The target is an IPT/TIG domain-containing protein from Actinomycetes, and the sequence used here may be just one domain of it. Its binding site consists mostly of β-strands, with an exposed strand edge, neighboring hydrophobic side chains and a rim of loops.

The target sequence is: MPSTGSSAGGDTVLLVGSGLTGATAVAFGLNPATSFSVVSDNLITAVSPAGTGTVTVNATTPAGVSNSLTYTYL

The starting design, an 85-residue minibinder, is: DLFIFSLSPDQLKEMAKIADKAERGEDFEEELRELFKSNPEMEKAVLKYIPVDSEDFKTMLRLAKTRHEEVEREREREREREREQ

Backbone model:
Amino acid sequence: MPSTGSSAGGDTVLLVGSGLTGATAVAFGLNPATSFSVVSDNLITAVSPAGTGTVTVNATTPAGVSNSLTYTYL
Amino acid sequence: DLFIFSLSPDQLKEMAKIADKAERGEDFEEELRELFKSNPEMEKAVLKYIPVDSEDFKTMLRLAKTRHEEVEREREREREREREQ
Repeated sequence: MPSTGSSAGGDTVLLVGSGLTGATAVAFGLNPATSFSVVSDNLITAVSPAGTGTVTVNATTPAGVSNSLTYTYL
Repeated sequence: DLFIFSLSPDQLKEMAKIADKAERGEDFEEELRELFKSNPEMEKAVLKYIPVDSEDFKTMLRLAKTRHEEVEREREREREREREQ
């Protein structure tokens, strides 16, 4: 099931993986997350920005830009 | 590789229940199983990267509980505005 959220933004979104320490950005397409917090090397919490359609989500880490994830606005 | 998942108000509420049980030292296996059934991508991500006995798991639960409380406060404020009309 792909991740989805409100077009108004403000949804809690979790990014789980590895190598997240020191992440500097989380972007939903062209829009930065309203906020994000690097909880650990394995977990980022983010608040979605407003948007429409289906976008890619990427984290920018010291190792580079992450793989693209799919997020669909409702 | 990263996993992404959003949490519905119901999933936040369920995570808050698990957080409360964990703080009290109570068994939460059934509740966790129910949560994973509702969000299989979360199960895959957690099992691979965030062991349930880790500090990261405890932190995730606390963040979900905080967000659940925020959602409940917003719903109560909306109900109050409706009553005042």

Every structure and binding outcome described here comes from computation, and nothing has been measured.

The binder's first strand pairs with the target's edge: Phe3, Phe5 and the adjoining loop residue Leu7 form backbone hydrogen bonds with target Val16, Leu14 and Thr12. Binder Leu2 and Ile4 pack against hydrophobic residues alongside, while helices 3 and 4 and the loop between them cover the neighboring face. Each variant below edits the binder and is compared with the working design, the best one so far.

The first variant combines p.Leu2Ala, p.Ile4Lys and p.Ala45Met. Leu2 rests against target Gly17, Leu20, Ser66 and Leu69, Ile4 against target Ser3, Val13, Leu15, Val57 and Leu69, and Ala45, in helix 3, against target Val16. Predicted affinity falls. The binder cannot be placed reliably, so its new contacts are unknown. Shortening Leu2 and putting a charge among hydrophobic side chains are both plausible costs.

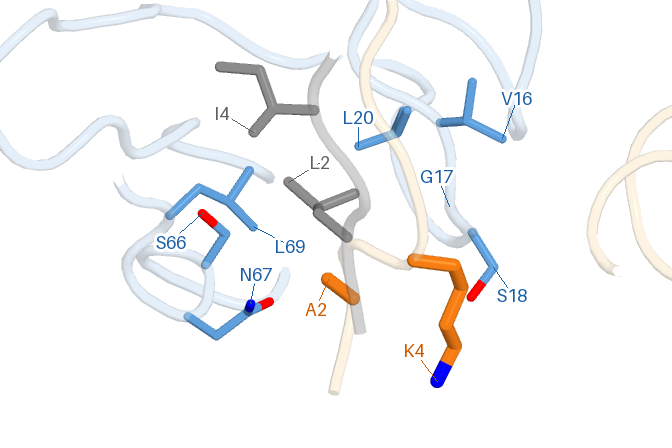
Edits p.Leu2Ala and p.Ile4Lys, laid onto the earlier design's pose near target Leu20 and Leu69, with old side chains gray, new ones orange and target residues blue. Only one of the repeated predictions is pictured each time, with dashes for its possible hydrogen bonds; the text follows the consensus of the predictions, so the two can differ.

Next come p.Ile4Leu, p.Leu63Asp and p.Arg67Tyr. Ile4 occupies the hydrophobic patch just described. In helix 4, Leu63 grazes target Val39 and Thr45, and Arg67 hydrogen-bonds to target Thr12 and the Gly10 backbone. The variant scores below the working design and yields no trustworthy complex. A carboxylate near valine or the loss of arginine's bonds could be responsible, but the edits cannot be separated.

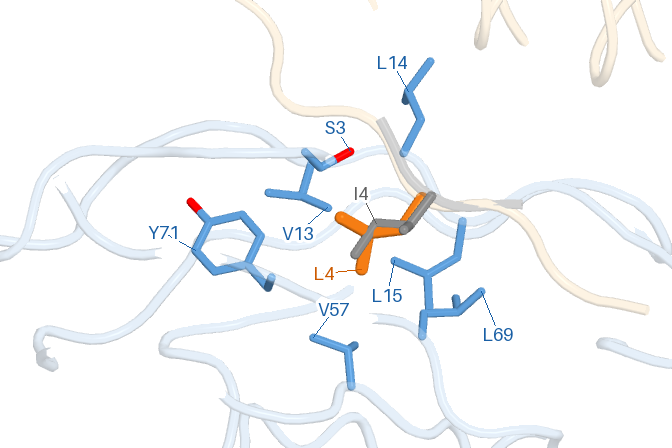
Edit p.Ile4Leu among target Val13, Leu15, Val57 and Leu69.

The single edit p.Leu7Phe changes the loop residue that pairs with target Thr12 and leans on target Leu14. The ranking is essentially unchanged, and the edit is not kept. Phe7 still meets target Leu14 but loses the backbone bond, and binder Leu2 shifts its contacts. The ring seems to fit without adding anything.

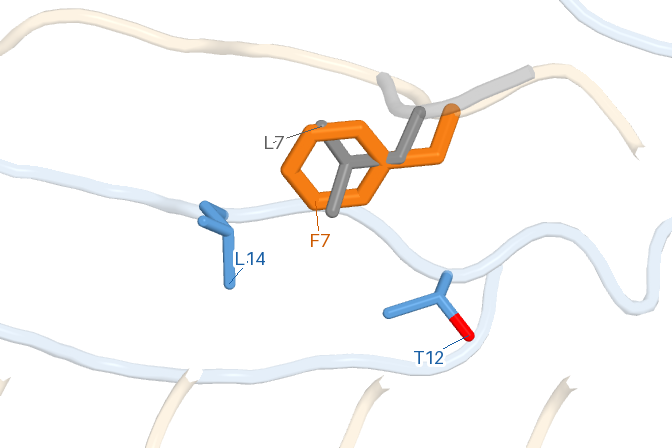
Edit p.Leu7Phe beside target Thr12 and Leu14.

Another variant carries p.Phe3Tyr, p.Ile50Asn and p.Arg67Tyr. Phe3 pairs with target Val16, the loop residue Ile50 covers target Val16 and Leu43, and Arg67 bonds to target Gly10 and Thr12. Together the edits are predicted to be harmless but no better, so the working design stays. Tyr3 keeps the pairing, as expected for a backbone interaction. Asn50 only brushes target Ser40 and Asn42, while Tyr67 trades hydrogen bonds for packing against target Thr12 and Val47. Gains and losses may be cancelling.

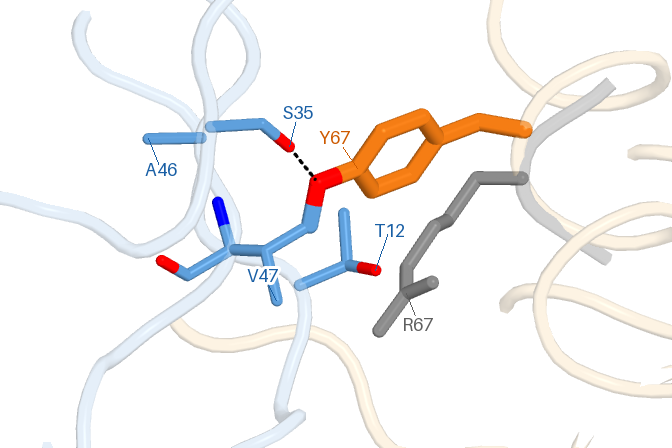
Edit p.Arg67Tyr near target Thr12 and Val47, with the old binder laid onto the new pose.

With p.Leu2Tyr, p.Phe5Gln and p.Asp56Ile, the residues replaced are the leucine beside target Leu20, the phenylalanine lying across target Leu14 and Val16, and a helix 4 aspartate bonded to target Ser40. The calculation disfavors this set and finds no dependable placement. Glutamine offers less nonpolar surface than phenylalanine, and isoleucine cannot make aspartate's hydrogen bond, so either could contribute.

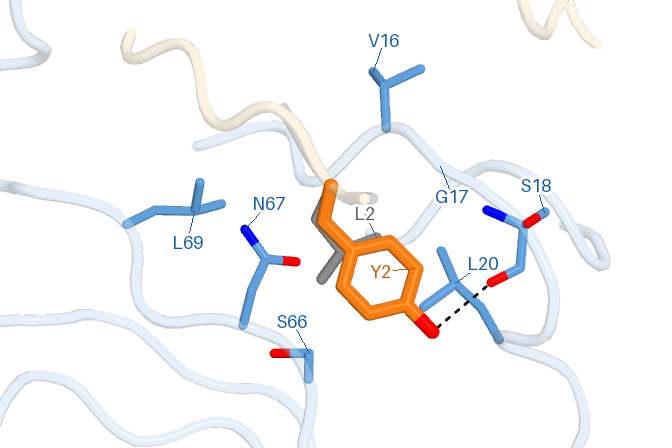
Edit p.Leu2Tyr with target Gly17, Leu20, Ser66 and Leu69.

The edits p.Phe5Arg, p.Ile50Val and p.Arg67Gln affect Phe5 over target Leu14, Ile50 over target Leu43, and Arg67 at target Gly10 and Thr12. This variant ranks lower. Its binding geometry is uncertain, although a charged arginine seems a poor partner for the nonpolar surface beneath binder position 5.

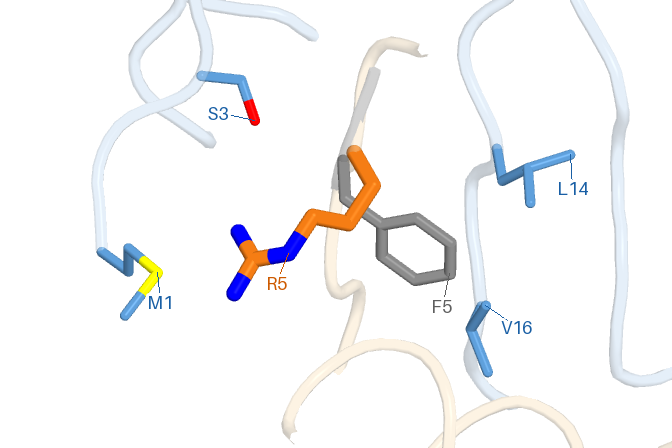
Edit p.Phe5Arg near target Leu14 and Val16.

In p.Leu2Gly, p.Phe5His and p.Ile50Phe, the old residues touch target Leu20 and Leu69, target Leu14 and Val16, and target Val16 and Leu43, respectively. The result scores below the working design, with no clear docking arrangement. Glycine removes a side chain and makes the backbone more flexible, which may loosen the pairing strand, though the other edits could matter as much.

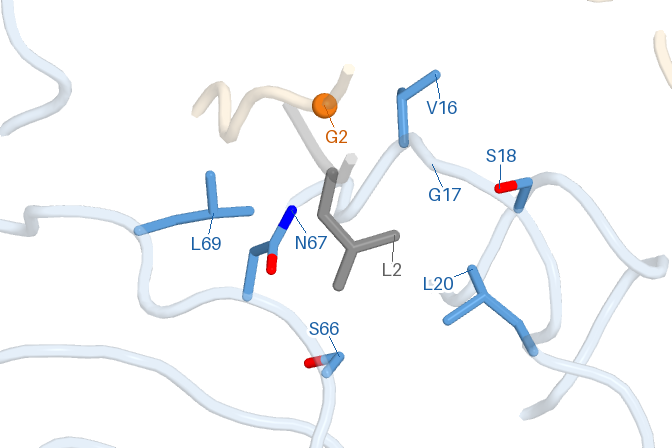
Edit p.Leu2Gly alongside target Leu20, Asn67 and Leu69.

The following variant makes p.Leu2Lys, p.Phe5Leu and p.Leu7Tyr. Leu2 lies against target Leu20 and Leu69, while Phe5 and Leu7 both contact target Leu14. Predicted affinity falls, and the modelled complex is too uncertain to read. Lysine may be ill suited to those leucines, but it is not tested alone.

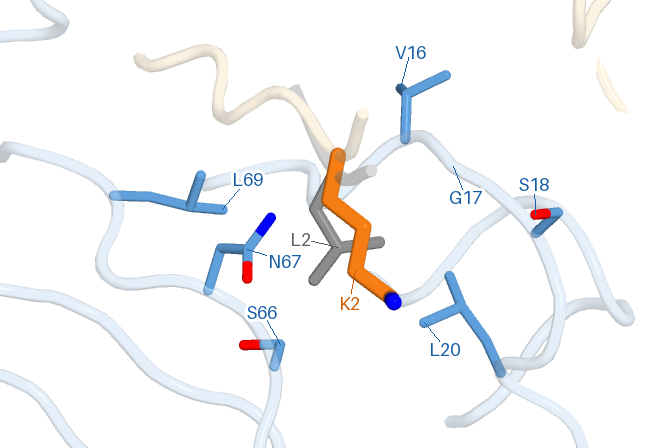
Edit p.Leu2Lys next to target Leu20, Ser66 and Leu69.

Now p.Ser6Pro is made by itself, at the end of the pairing strand. Ser6 hydrogen-bonds through its backbone to target Ser3 and through its side chain to the target Thr4 backbone. Predicted affinity rises sharply, and this becomes the working design. Pro6 gives up those bonds and packs against target Ser3 and Tyr71. Its neighbors adjust: Leu2 gains target Leu15 and Val16, Leu7 gains packing on target Thr12, and Phe5 loses its packing on target Leu14. Proline probably helps by supplying a compact nonpolar surface and restricting the backbone where the strand ends. Exposed hydrogen bonds compete with water and can be worth less than such a fit.

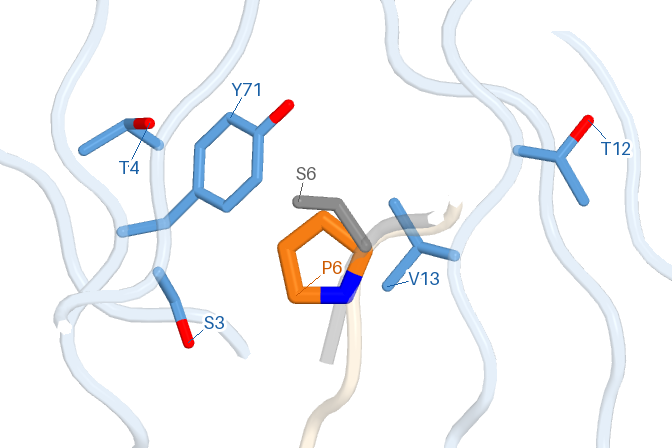
Edit p.Ser6Pro with target Ser3, Thr4 and Tyr71.

On this background, p.Arg67Tyr is tried alone. Arg67 bonds to target Gly10 and Thr12 and also packs against target Thr12 and Val47. The edit is predicted to be harmful. Tyr67 retains only the contact with target Val47, suggesting that arginine's reach and hydrogen-bond donors are useful here. In the earlier neutral variant, the tyrosine also touched target Thr12 and came in a different sequence, which may have masked the cost.

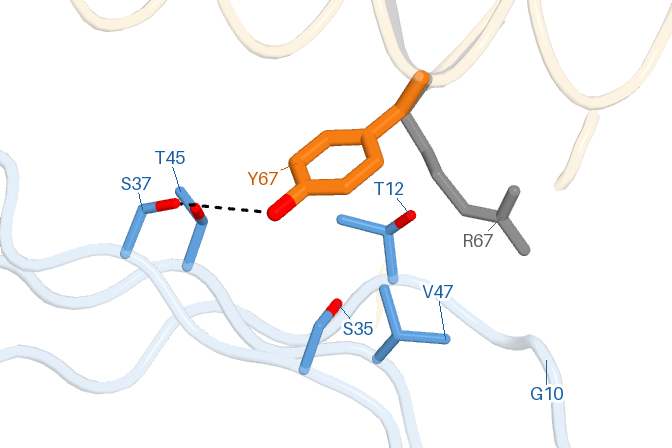
Edit p.Arg67Tyr beside target Gly10, Thr12 and Val47.

The next set is p.Ile4Tyr, p.Phe5Tyr and p.Thr59Gln. Ile4 sits among target Val13, Leu15, Val57 and Leu69, Phe5 on target Val16, and Thr59, in helix 4, on target Val39. The variant ranks far lower. Tyr4 actually reaches further, bonding to the backbone of target Thr70 and Tyr71, and Gln59 keeps its contact. However, Tyr5 and Leu2 both lose their packing on target Val16. The bulky ring at position 4 may displace the strand, a reminder that added contacts need not mean a better fit.

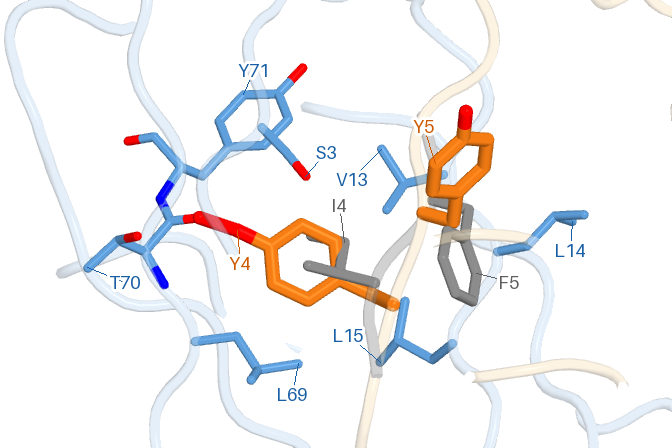
Edits p.Ile4Tyr and p.Phe5Tyr with target Val13, Leu14, Thr70 and Tyr71.

Then come p.Asp1Met, p.Pro6Ser and p.Arg67Gln. Asp1 skims target Val16, Gly17, Ser18 and Asn67, Pro6 meets target Ser3 and Tyr71, and Arg67 bonds to target Gly10 and Thr12. The calculation strongly disfavors the combination. Met1 remains peripheral, Ser6 regains its bond to target Thr4, and Gln67 merely rests on target Thr12. Given what proline achieved alone, its removal is probably the main cost.

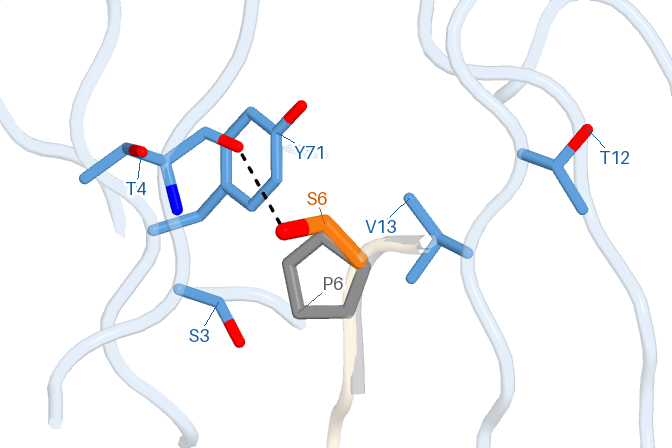
Edit p.Pro6Ser near target Ser3, Thr4 and Tyr71.

A further variant joins p.Ile4Gln, p.Pro6Tyr and p.Met42Trp. Ile4 fills the patch around target Val13 and Leu15, Pro6 touches target Tyr71, and Met42, in helix 3, just reaches target Leu14. Predicted affinity falls steeply, and no credible bound arrangement emerges. A polar amide in the hydrophobic patch and the loss of proline are both reasonable suspects.

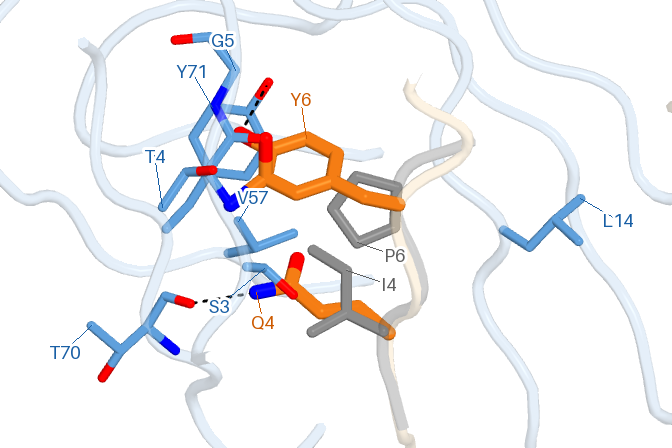
Edits p.Ile4Gln and p.Pro6Tyr with target Ser3, Val57 and Tyr71.

The edits p.Leu2Met, p.Pro6Tyr and p.Val46Ile follow. Leu2 packs around target Leu15, Leu20 and Leu69 and bonds through its backbone to target Asn67. Pro6 lies on target Ser3 and Tyr71, and Val46, in helix 3, grazes target Val16. This variant scores far below the working design. Met2 shifts toward target Ala59 and Thr61 and loses the backbone bond, Tyr6 meets target Val13 and Tyr71, and Ile46 has no stable contact. Binder Leu7 and Leu12 also stop packing on target Thr12, so the larger side chains may collectively alter how the binder sits.

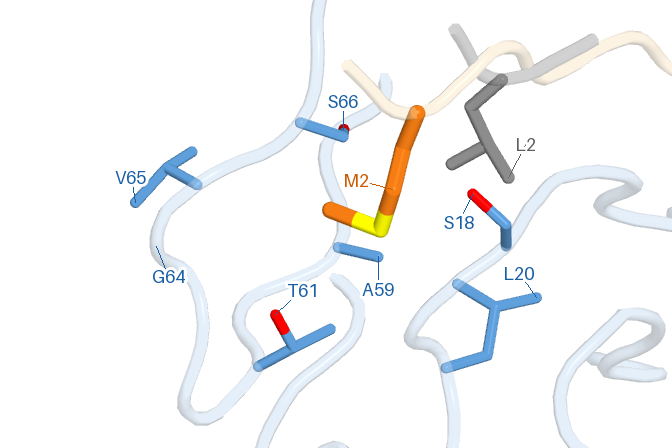
Edit p.Leu2Met among target Leu20, Ala59, Thr61 and Ser66.

Away from the strand, p.Leu12Glu, p.Ile50Val and p.Leu63Met are combined. Leu12, in helix 1, touches target Thr12, Ile50 covers target Leu43, and Leu63 skims target Ser37, Val39 and Thr45. The set ranks lower. Glu12 hydrogen-bonds to target Thr12 and Met63 settles on target Ser37, but Val50 hardly reaches target Leu43. The new contacts may not repay the lost nonpolar packing.

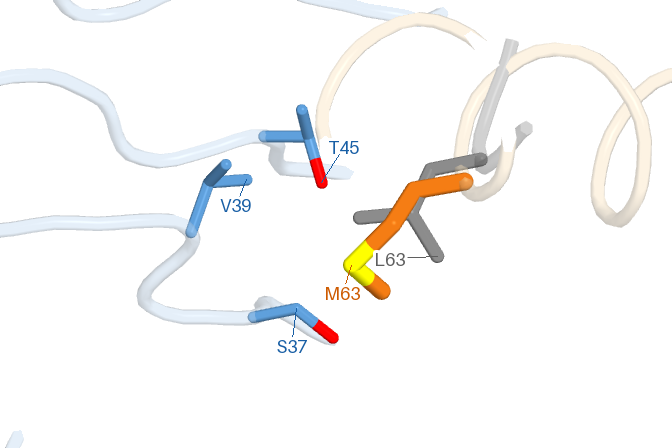
Edit p.Leu63Met beside target Ser37, Val39 and Thr45.

The lone edit p.Val46Thr swaps a methyl group for a hydroxyl on a residue that only brushes target Val16. It is predicted to be very harmful. Thr46 has no persistent target contact, and so small a local change does not explain the result. Elsewhere, Ile50 moves from target Leu43 to Val16, and binder Leu7 and Leu12 lose their packing on target Thr12. Similar shifts accompanied Ile46, so valine may support the internal packing that positions these residues.

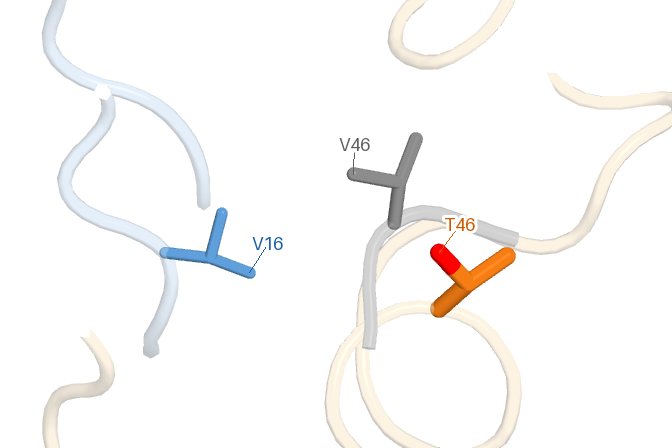
Edit p.Val46Thr near target Val16.

Back on the strand, p.Leu2Val, p.Phe3His and p.Ile4Leu are made together. Leu2 contacts target Leu15, Val16, Leu20, Ser66 and Leu69, Phe3 pairs with target Val16, and Ile4 occupies its hydrophobic patch. The variant ranks higher, and all three edits enter the working design. Val2 packs only against target Leu15 and Leu69, the backbone bonds at positions 2 and 3 survive, and Leu4 adds target Tyr71 to isoleucine's contacts. Leucine may fit the patch better, though no edit is isolated here. Its earlier appearance in a disfavored variant may therefore say more about the accompanying edits.

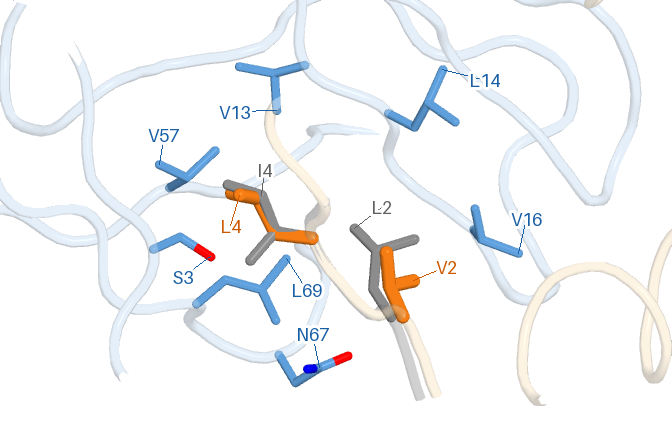
Edits p.Leu2Val and p.Ile4Leu with target Val13, Val57, Asn67 and Leu69.

Another combination is p.Asp1Phe, p.Leu7Ile and p.Ile50Leu. Asp1 now rests on target Asn67, Leu7 on target Thr12 and Leu14, and Ile50 on target Leu43. Predicted affinity falls. All three replacements keep those contacts, and Phe1 adds a backbone bond to target Ser18. Apart from Arg67 losing its packing on target Thr12, the contacts offer little explanation.

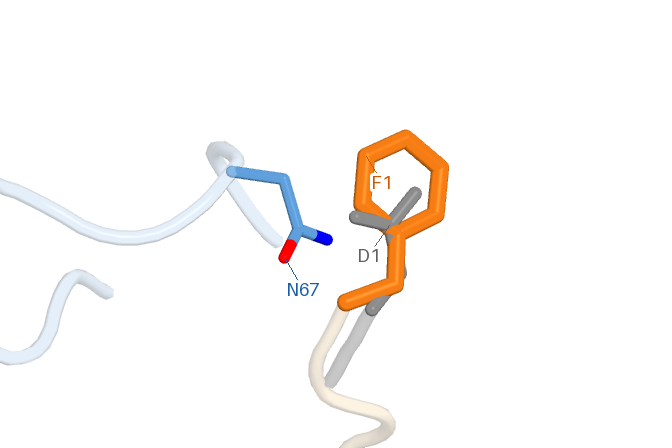
Edit p.Asp1Phe beside target Asn67.

The edits p.Asp1Asn, p.Gln11Thr and p.Ala64Leu replace the aspartate at target Asn67 and two residues with no lasting target contact. The calculation favors this variant, and all three edits are kept. Asn1 only skims the region around target Ser18 and Asn67, Leu64 lightly touches target Thr12, Leu14 and Thr45, and binder Tyr49 loses its packing on target Val16. These contacts do not clearly account for the gain, which might instead involve charge or the binder's own fold.

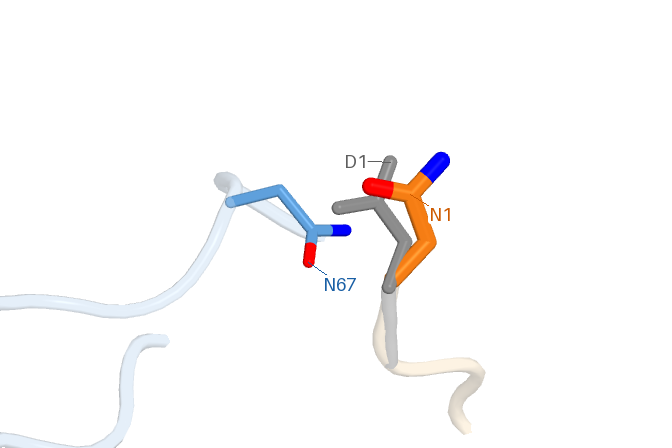
Edit p.Asp1Asn next to target Asn67.

This working design is the best overall and ranks far higher than the start, with a confidently predicted interface. It carries p.Asp1Asn, p.Leu2Val, p.Phe3His, p.Ile4Leu, p.Ser6Pro, p.Gln11Thr and p.Ala64Leu.

Its sequence is: NVHLFPLSPDTLKEMAKIADKAERGEDFEEELRELFKSNPEMEKAVLKYIPVDSEDFKTMLRLLKTRHEEVEREREREREREREQ

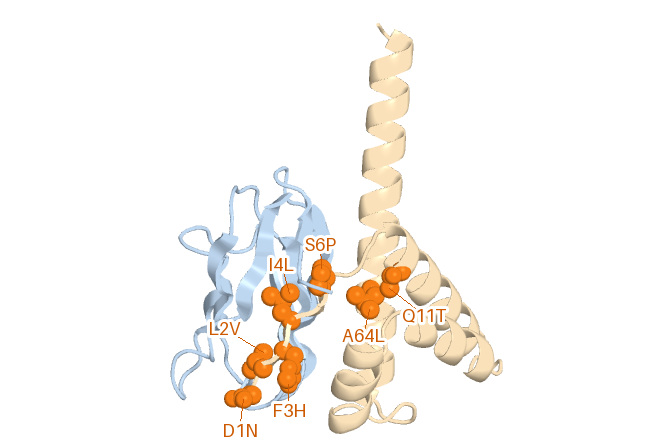
The whole final complex, with the target pale blue, the binder pale orange and side chains that differ from the start shown as orange spheres.

Against this target, the predictions favor a binder strand that pairs with target Thr12, Leu14 and Val16 and ends in proline at position 6, the only edit shown to help by itself. Binder positions 2 and 4 suit moderately sized aliphatic side chains, with valine and leucine in the best design facing target Leu15 and its hydrophobic neighbors. Position 3 works through its backbone and accepts several aromatic rings. Every variant replacing Phe5 ranks lower, although none changes it alone, while position 7 tolerates leucine or phenylalanine.

Beyond the strand, the favored design keeps nonpolar Ile50 and Met60 over target Leu43, Leu12 against target Thr12, and Arg67 bonded to target Gly10 and Thr12. Binder Val46 is worth preserving despite its slight contact with the target. The clearest things to avoid are losing Pro6, placing threonine at position 46 and exchanging Arg67 alone for tyrosine. Combined edits also argue, less directly, against charged, polar or bulky aromatic residues at positions 2 and 4, and against giving up snug nonpolar packing for an extra hydrogen bond.